# Tuning a nanobody against an actinomycete HIT domain

The surface this nanobody covers is built around a strand, with adjoining loops and part of a nearby helix. It belongs to the target, a HIT domain-containing protein from Actinomycetes.

Target sequence: MSAACTFCRIVAGDAPAQVMARWQDAIAIVPLSPVTEGHVLVIPTVHVVDATEDPRVAGVVMQCAAEYAASVGGALNLITSKGREATQTVFHLHIHVVPRAAADGLPLPWTPQQEQRTA

Starting nanobody: QVQLVESGGGLVQAGGSLRLSCAASGFTISGNSAYWYRQAPGKEREWVAAIIGPGDRIRYADSVKGRFTISRDNAKNTVYLQMNSLKPEDTAVYYCNVLKRVSRGYSLAYWGQGTQVTVSA

Computed backbone of the complex, before any changes:
Amino acid sequence: MSAACTFCRIVAGDAPAQVMARWQDAIAIVPLSPVTEGHVLVIPTVHVVDATEDPRVAGVVMQCAAEYAASVGGALNLITSKGREATQTVFHLHIHVVPRAAADGLPLPWTPQQEQRTA
Amino acid sequence: QVQLVESGGGLVQAGGSLRLSCAASGFTISGNSAYWYRQAPGKEREWVAAIIGPGDRIRYADSVKGRFTISRDNAKNTVYLQMNSLKPEDTAVYYCNVLKRVSRGYSLAYWGQGTQVTVSA
Repeated sequence: MSAACTFCRIVAGDAPAQVMARWQDAIAIVPLSPVTEGHVLVIPTVHVVDATEDPRVAGVVMQCAAEYAASVGGALNLITSKGREATQTVFHLHIHVVPRAAADGLPLPWTPQQEQRTA
Repeated sequence: QVQLVESGGGLVQAGGSLRLSCAASGFTISGNSAYWYRQAPGKEREWVAAIIGPGDRIRYADSVKGRFTISRDNAKNTVYLQMNSLKPEDTAVYYCNVLKRVSRGYSLAYWGQGTQVTVSA
């Protein structure tokens, strides 16, 4: 646990968050700026920077994220990023659960290529 | 069927008190984490108070600390929010959230429909 890490403080109950689910090893919360309704972050209770620091922790967190995703249903993306170039801004592993709907306007890395090819 | 029903809201003058109730049916709230949130018109939902396991640690938002008290009555299967010294800025719809265990090691949030609290100046 890092006292300077916002996610560590949320896990500990020392900072506020809207909690959507809890496991022994993880918590699901609503991010400050959700990109769509139902967007949550699944965060391990153990502080690791990203999915590569400790793959066993990453595996547990992905299992939790999948379980949450199954409970809420519908189309969705499970996304985690490593490093600033991949848009990581909080250096505590988290998995985005991002619900998807037709024409929702949320791009993925391949969205520009698919839009050029759809005709 | 899991259901949470909030009650106890209403109109009250500044300085007054209200007690909100969140009655659960379809599961037992004992041992589960419980939260109160509120949402004022045009604002995002904000956390107010929590009972967080293990050990049933109680936490409050700074804006309500010393004025609000969260509690749980396992015999009545109900979570309460005692609100004292109410201010106009406490005006909001108040939502109860209880994490129900759905499998070993996994609890999922269930929400009530909300109860309106209006504090007149």

Residues are numbered sequentially along each chain, not by an antibody scheme. The binder's CDR3 loop pairs with target strand residues M20 and R22 and reaches the helix at E67, Y68 and S71, while its framework covers the target loop from P16 to V19. All structures and outcomes here are computed predictions, not laboratory measurements.

Each trial makes replacements in the reference, the best binder so far, which is initially the starting nanobody.

## Trial 1: S33D

Binder S33, in CDR1, has no steady contact with the target. How is S33D expected to bind relative to the reference?

Prediction: Likely better. D33 forms a salt bridge with target R22, and this pairing of opposite charges probably explains the gain. The variant becomes the reference.

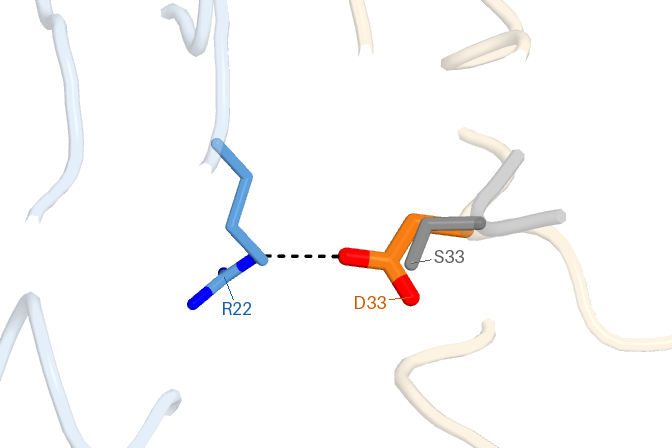
S33D beside target R22, with the old side chain gray, the new one orange and the target blue. Throughout, dashed lines are the polar contacts of just the one model drawn; the text goes by what most predictions agree on, which may be fewer bonds.

## Trial 2: R57K, Y106W, S107A, A109N

Binder R57, in CDR2, hydrogen-bonds to the backbone of target A12. In CDR3, Y106 lies against target W23 and E67 and hydrogen-bonds to S71, while binder S107 and A109 pair backbones with target R22 and M20. How would R57K, Y106W, S107A and A109N change the interaction?

Prediction: They would weaken it greatly, so the reference stays. The variant cannot be placed reliably on the target. Larger side chains at binder positions 106 and 109 may crowd the strand pairing, but no single replacement can be blamed.

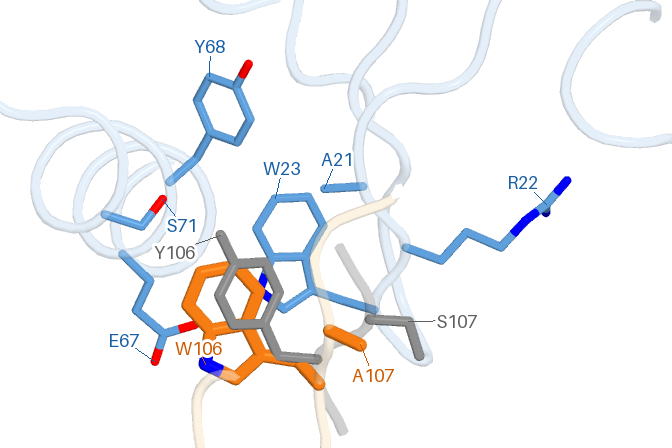
Y106W and S107A, with target residues including R22, W23, E67 and S71.

## Trial 3: Y35L, R59I

Binder Y35, in CDR1, rests on target V19. Binder R59, in CDR2, forms a salt bridge with target D14 and hydrogen-bonds to the G13 backbone. If the binder carried Y35L and R59I, would binding get stronger?

Prediction: No, it would weaken sharply, and neither is kept. No dependable binding arrangement emerges. Losing the charge pair, shortening the side chain over target V19, or both could be responsible.

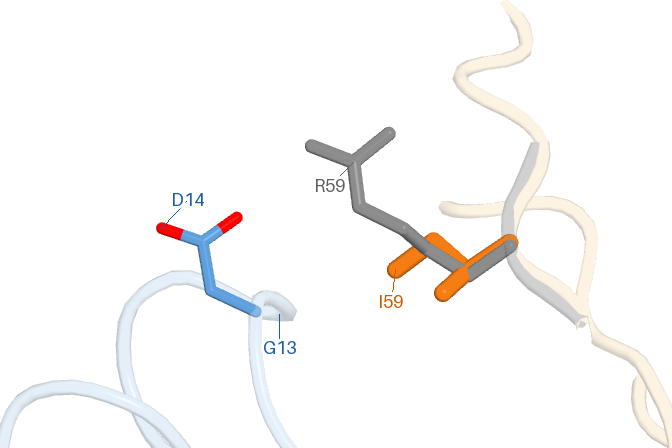
R59I near target G13 and D14, with the variant laid onto the reference's pose.

## Trial 4: Y35R, G105N

Binder Y35 rests on target V19, and G105, in CDR3, only grazes target R22, W23 and Q24. What affinity change is expected from Y35R with G105N?

Prediction: An increase, and both replacements join the reference. R35 still covers target V19, as arginine's long hydrocarbon stem allows, and N105 grazes the same residues as the glycine. These contacts do not explain the gain or show which replacement supplies it.

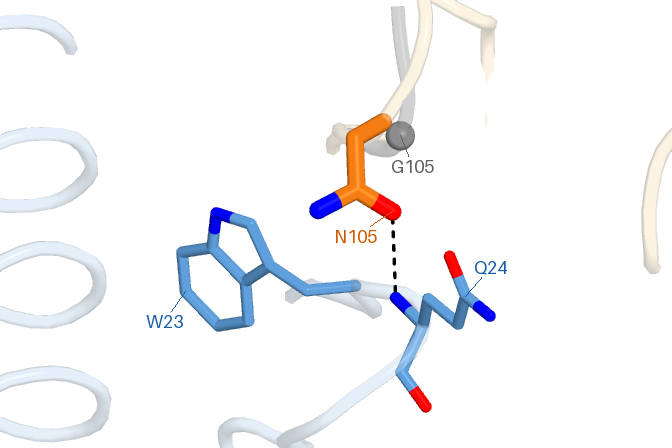
G105N beside target W23 and Q24.

## Trial 5: Y106H, A109V

Binder Y106 lies against target W23, E67 and S71, hydrogen-bonding to the last. Binder A109 touches target M20 and pairs with its backbone. How should binding with Y106H and A109V compare with the reference?

Prediction: Likely much impaired, so both are dropped. The binder's placement becomes uncertain. Histidine may fill the tyrosine's space poorly, or branched valine may disturb the backbone pairing.

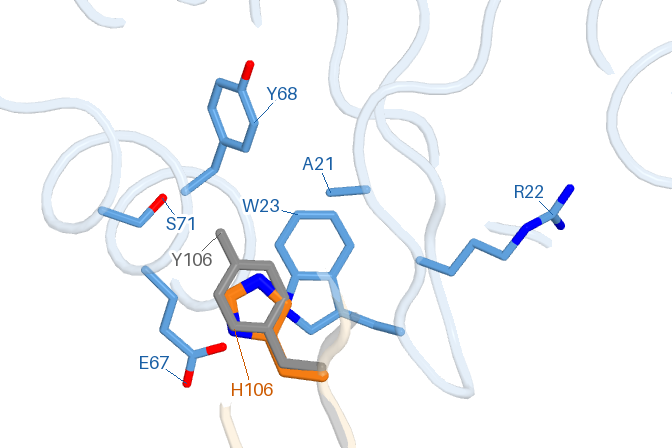
Y106H among target residues including W23, E67 and S71.

## Trial 6: L99S, L108K

In the binder's CDR3, L99 sits against target V19 and R22, and L108 against target Y68. What would L99S and L108K do to the interaction?

Prediction: They would weaken it severely, and the leucines stay. No trustworthy model of the complex results. Exchanging two hydrophobic side chains for a small polar one and a charged one plausibly removes packing, though their separate effects are unknown.

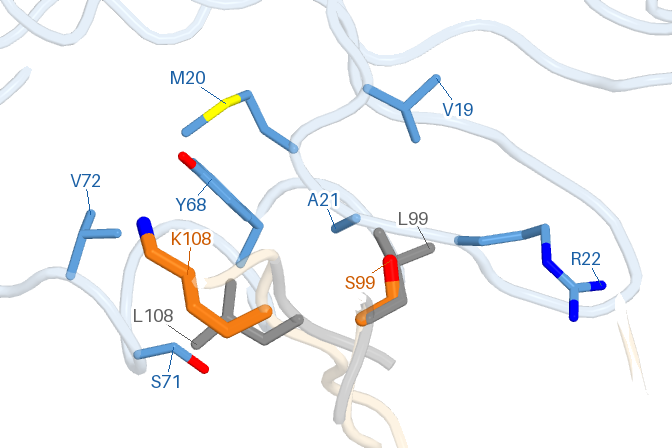
L108K and L99S laid onto the reference's pose, near target residues including V19, R22 and Y68.

## Trial 7: R35S

Binder R35 covers target V19. Would R35S make binding stronger?

Prediction: No, it would become far weaker, so R35 remains. Serine makes no lasting target contact. The salt bridge from binder D33 to target R22 also disappears, as do the hydrogen bonds from binder Y37 and N97 to the target's V19 backbone. A side chain long enough to reach V19 seems to support the surrounding interface.

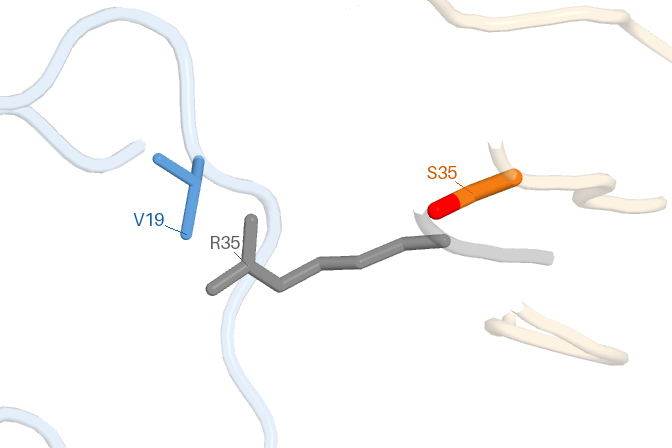
R35S beside target V19.

## Trial 8: D33G, L108F

Binder D33 pairs its charge with target R22, and binder L108 leans on target Y68. What is the expected affinity change with D33G and L108F?

Prediction: A large decrease, leaving the reference unchanged. G33 loses the salt bridge, while F108 touches target Y68, S71 and V72. The lost charge, glycine's flexibility or the ring's bulk could each contribute. Touching more of the target does not guarantee a better design.

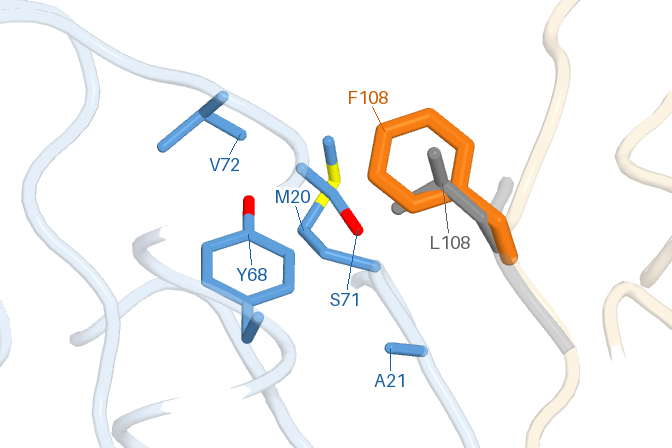
L108F with target residues including Y68, S71 and V72.

## Trial 9: T28S, N32R, I52L, V102I

Binder T28 and N32 in CDR1, I52 in CDR2 and V102 in CDR3 all lack steady target contacts. How is a variant with T28S, N32R, I52L and V102I expected to bind?

Prediction: Likely better than the reference, and all four carry forward. None of the new residues engages the target steadily, and binder D33 loses its salt bridge with target R22. The contacts leave this gain unexplained, although an indirect effect on loop shape is possible.

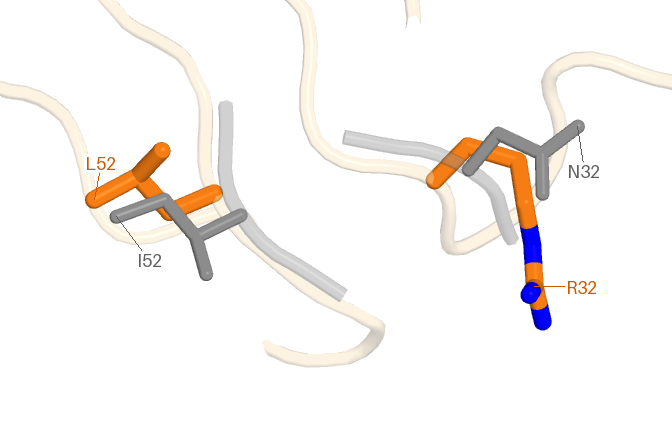
I52L and N32R, with no target residue close enough to be drawn.

## Trial 10: N105M

Binder N105 brushes target R22, W23 and Q24. How would N105M alter the interaction?

Prediction: It would weaken it, so N105 is retained. M105 lies against target Q24 and forms a backbone hydrogen bond with it. These added contacts do not account for the loss.

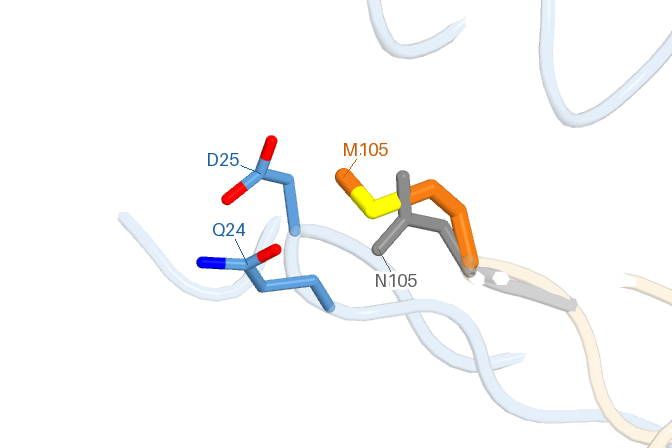
N105M beside target Q24 and D25.

## Trial 11: Y106D

Binder Y106 spans target W23 and E67 and hydrogen-bonds to S71. If the binder carried Y106D, would it hold more tightly?

Prediction: No, its hold would be far weaker, and the tyrosine stays. The variant has no reliable position on the target. Aspartate removes the ring and would put a negative charge near target E67, both probably unfavorable.

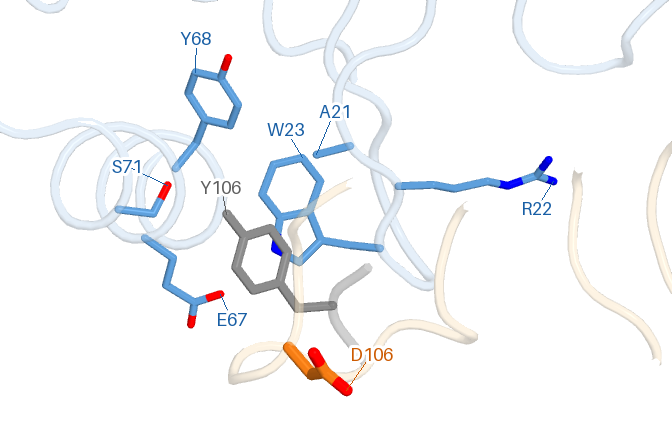
Y106D among target residues including W23, E67 and S71.

## Trial 12: R35M, S107Q

Binder R35 rests on target V19, and binder S107 pairs backbones with target R22. What change in affinity should R35M and S107Q bring?

Prediction: A decrease, so neither is adopted. Both contacts persist, and binder N105 gains a hydrogen bond to the backbone of target Q24. The contacts reveal neither the cause nor which replacement matters.

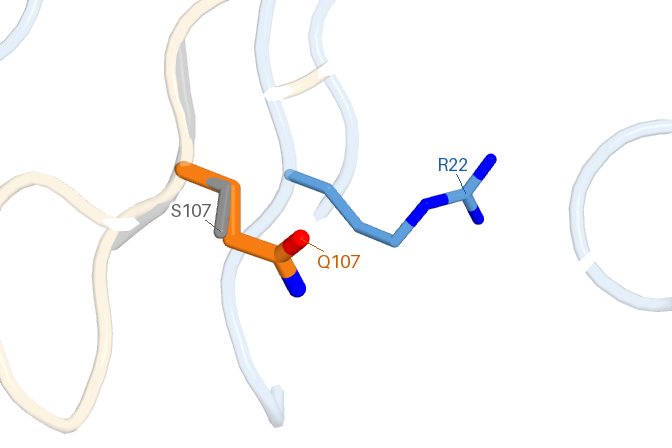
S107Q beside target R22.

## Trial 13: Y106L

Binder Y106 links target W23 on the strand with E67 and S71 on the helix. Where is Y106L expected to leave binding relative to the reference?

Prediction: Likely impaired, and the reference stands. Leucine keeps the contact with target W23 but loses E67 and S71. A hydrophobic side chain apparently does part of the job, while tyrosine's reach and hydroxyl add the hold on the helix.

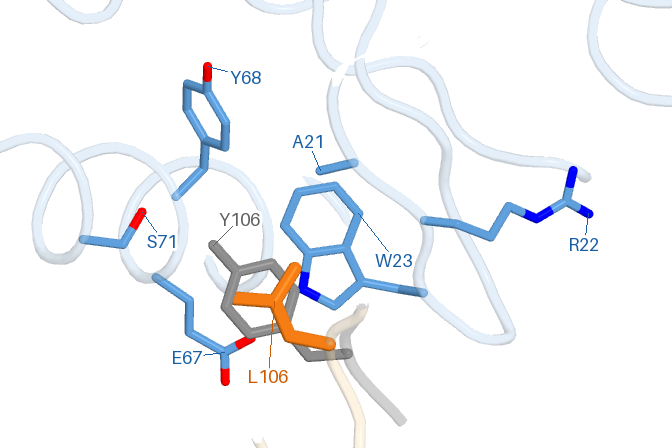
Y106L among target residues including W23, E67 and S71.

## Trial 14: S103T

In the reference, CDR3 residue S103 only skims target E67. How would S103T change the interaction?

Prediction: It likely would make little difference, and S103 stays. Threonine skims the same residue, suggesting that an extra methyl group is tolerated here without contributing much.

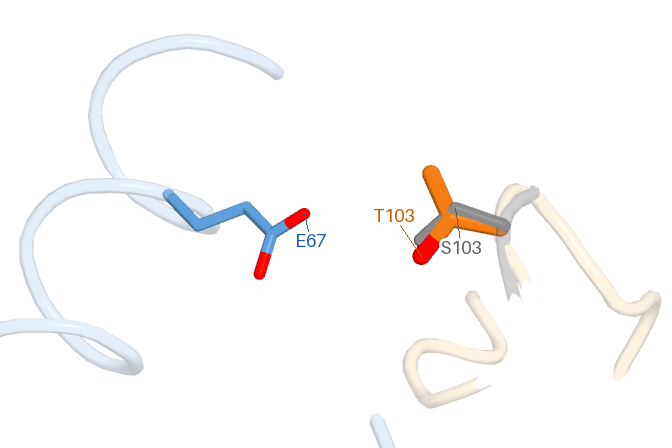
S103T beside target E67.

## Trial 15: D33S, R35Y, N105G, Y106M

Binder D33 now lacks a steady partner, R35 covers target V19, and N105 brushes target R22, W23 and Q24. Binder Y106 engages target W23, E67 and S71. Would restoring starting residues through D33S, R35Y and N105G, together with Y106M, strengthen binding?

Prediction: No, it would weaken instead, and none is kept. The restored residues leave their positions' contacts unchanged. M106 touches target W23 and E67 but lacks the hydrogen bond to S71. That loss may matter, as may undoing earlier gains.

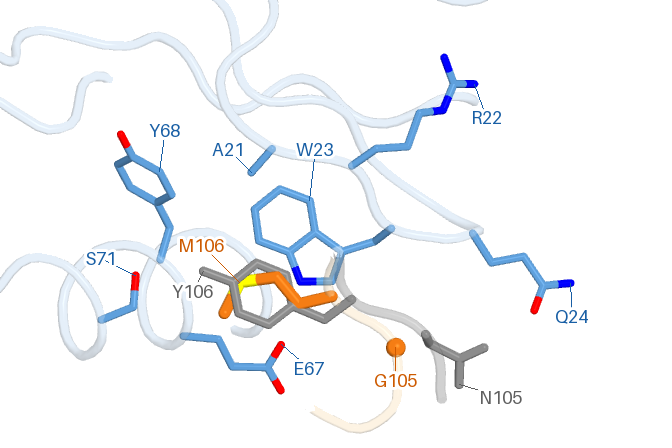
Y106M and N105G, with target residues including W23, Q24, E67 and S71.

## Trial 16: L108R

Binder L108 sits against target Y68. What is the expected affinity change for L108R?

Prediction: A decrease, so leucine remains. Arginine hydrogen-bonds to the side chain and backbone of target S71 but gives up the Y68 contact. The polar bonds apparently do not repay the lost hydrophobic packing.

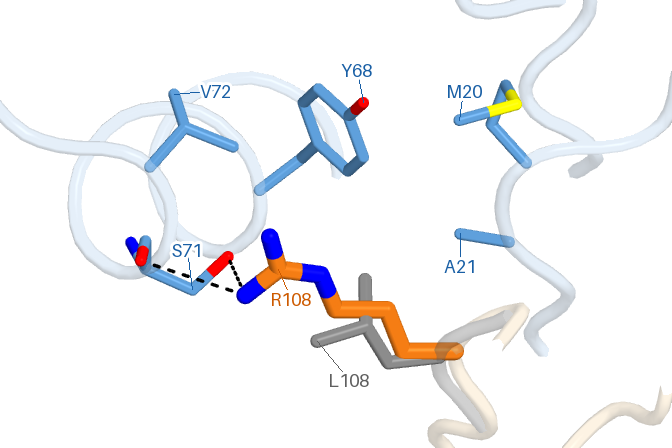
L108R with target residues including Y68 and S71.

## What this target wants from a binder

The best design is the reference established in trial 9, carrying T28S, N32R, S33D, Y35R, I52L, V102I and G105N. It is predicted to bind far better than the starting nanobody, with a confidently modelled interface.

Final sequence: QVQLVESGGGLVQAGGSLRLSCAASGFSISGRDARWYRQAPGKEREWVAAILGPGDRIRYADSVKGRFTISRDNAKNTVYLQMNSLKPEDTAVYYCNVLKRISRNYSLAYWGQGTQVTVSA

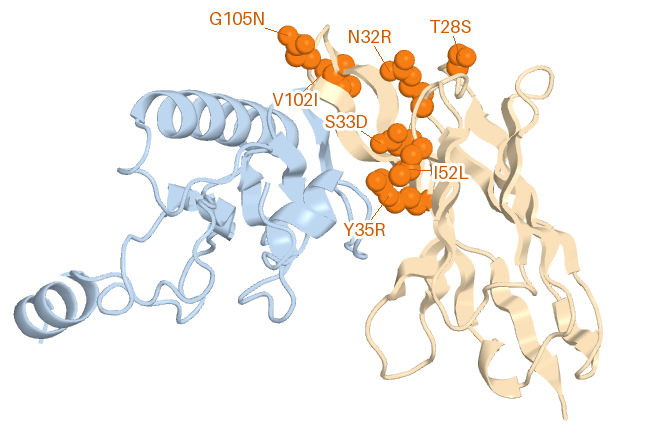
The final complex, with the target pale blue, the binder pale orange and side chains that differ from the start as orange spheres.

The predictions favor a CDR3 that pairs with target R22 and M20 through the backbones of binder S107 and A109. Alongside that pairing, they favor tyrosine at 106, joining target W23 to E67 and S71, and leucine at 108, against target Y68. Binder L99 covers target V19 and R22, although it, S107 and A109 are never replaced alone.

At binder position 35, the predictions favor a long side chain over target V19, with arginine in the best design. Binder Y37 and N97 hydrogen-bond to the nearby target backbone, while binder W47 and W111 cover target P16, Q18 and M20. No trial tests those four binder residues. Aspartate at 33 helps when introduced, but its salt bridge is absent from the final model.

The predictions argue against shrinking binder position 35 to serine, giving up Y106 (especially for aspartate), placing a positive charge at 108 or putting methionine at 105. They favor preserving the central packing and backbone pairing over simply adding contacts.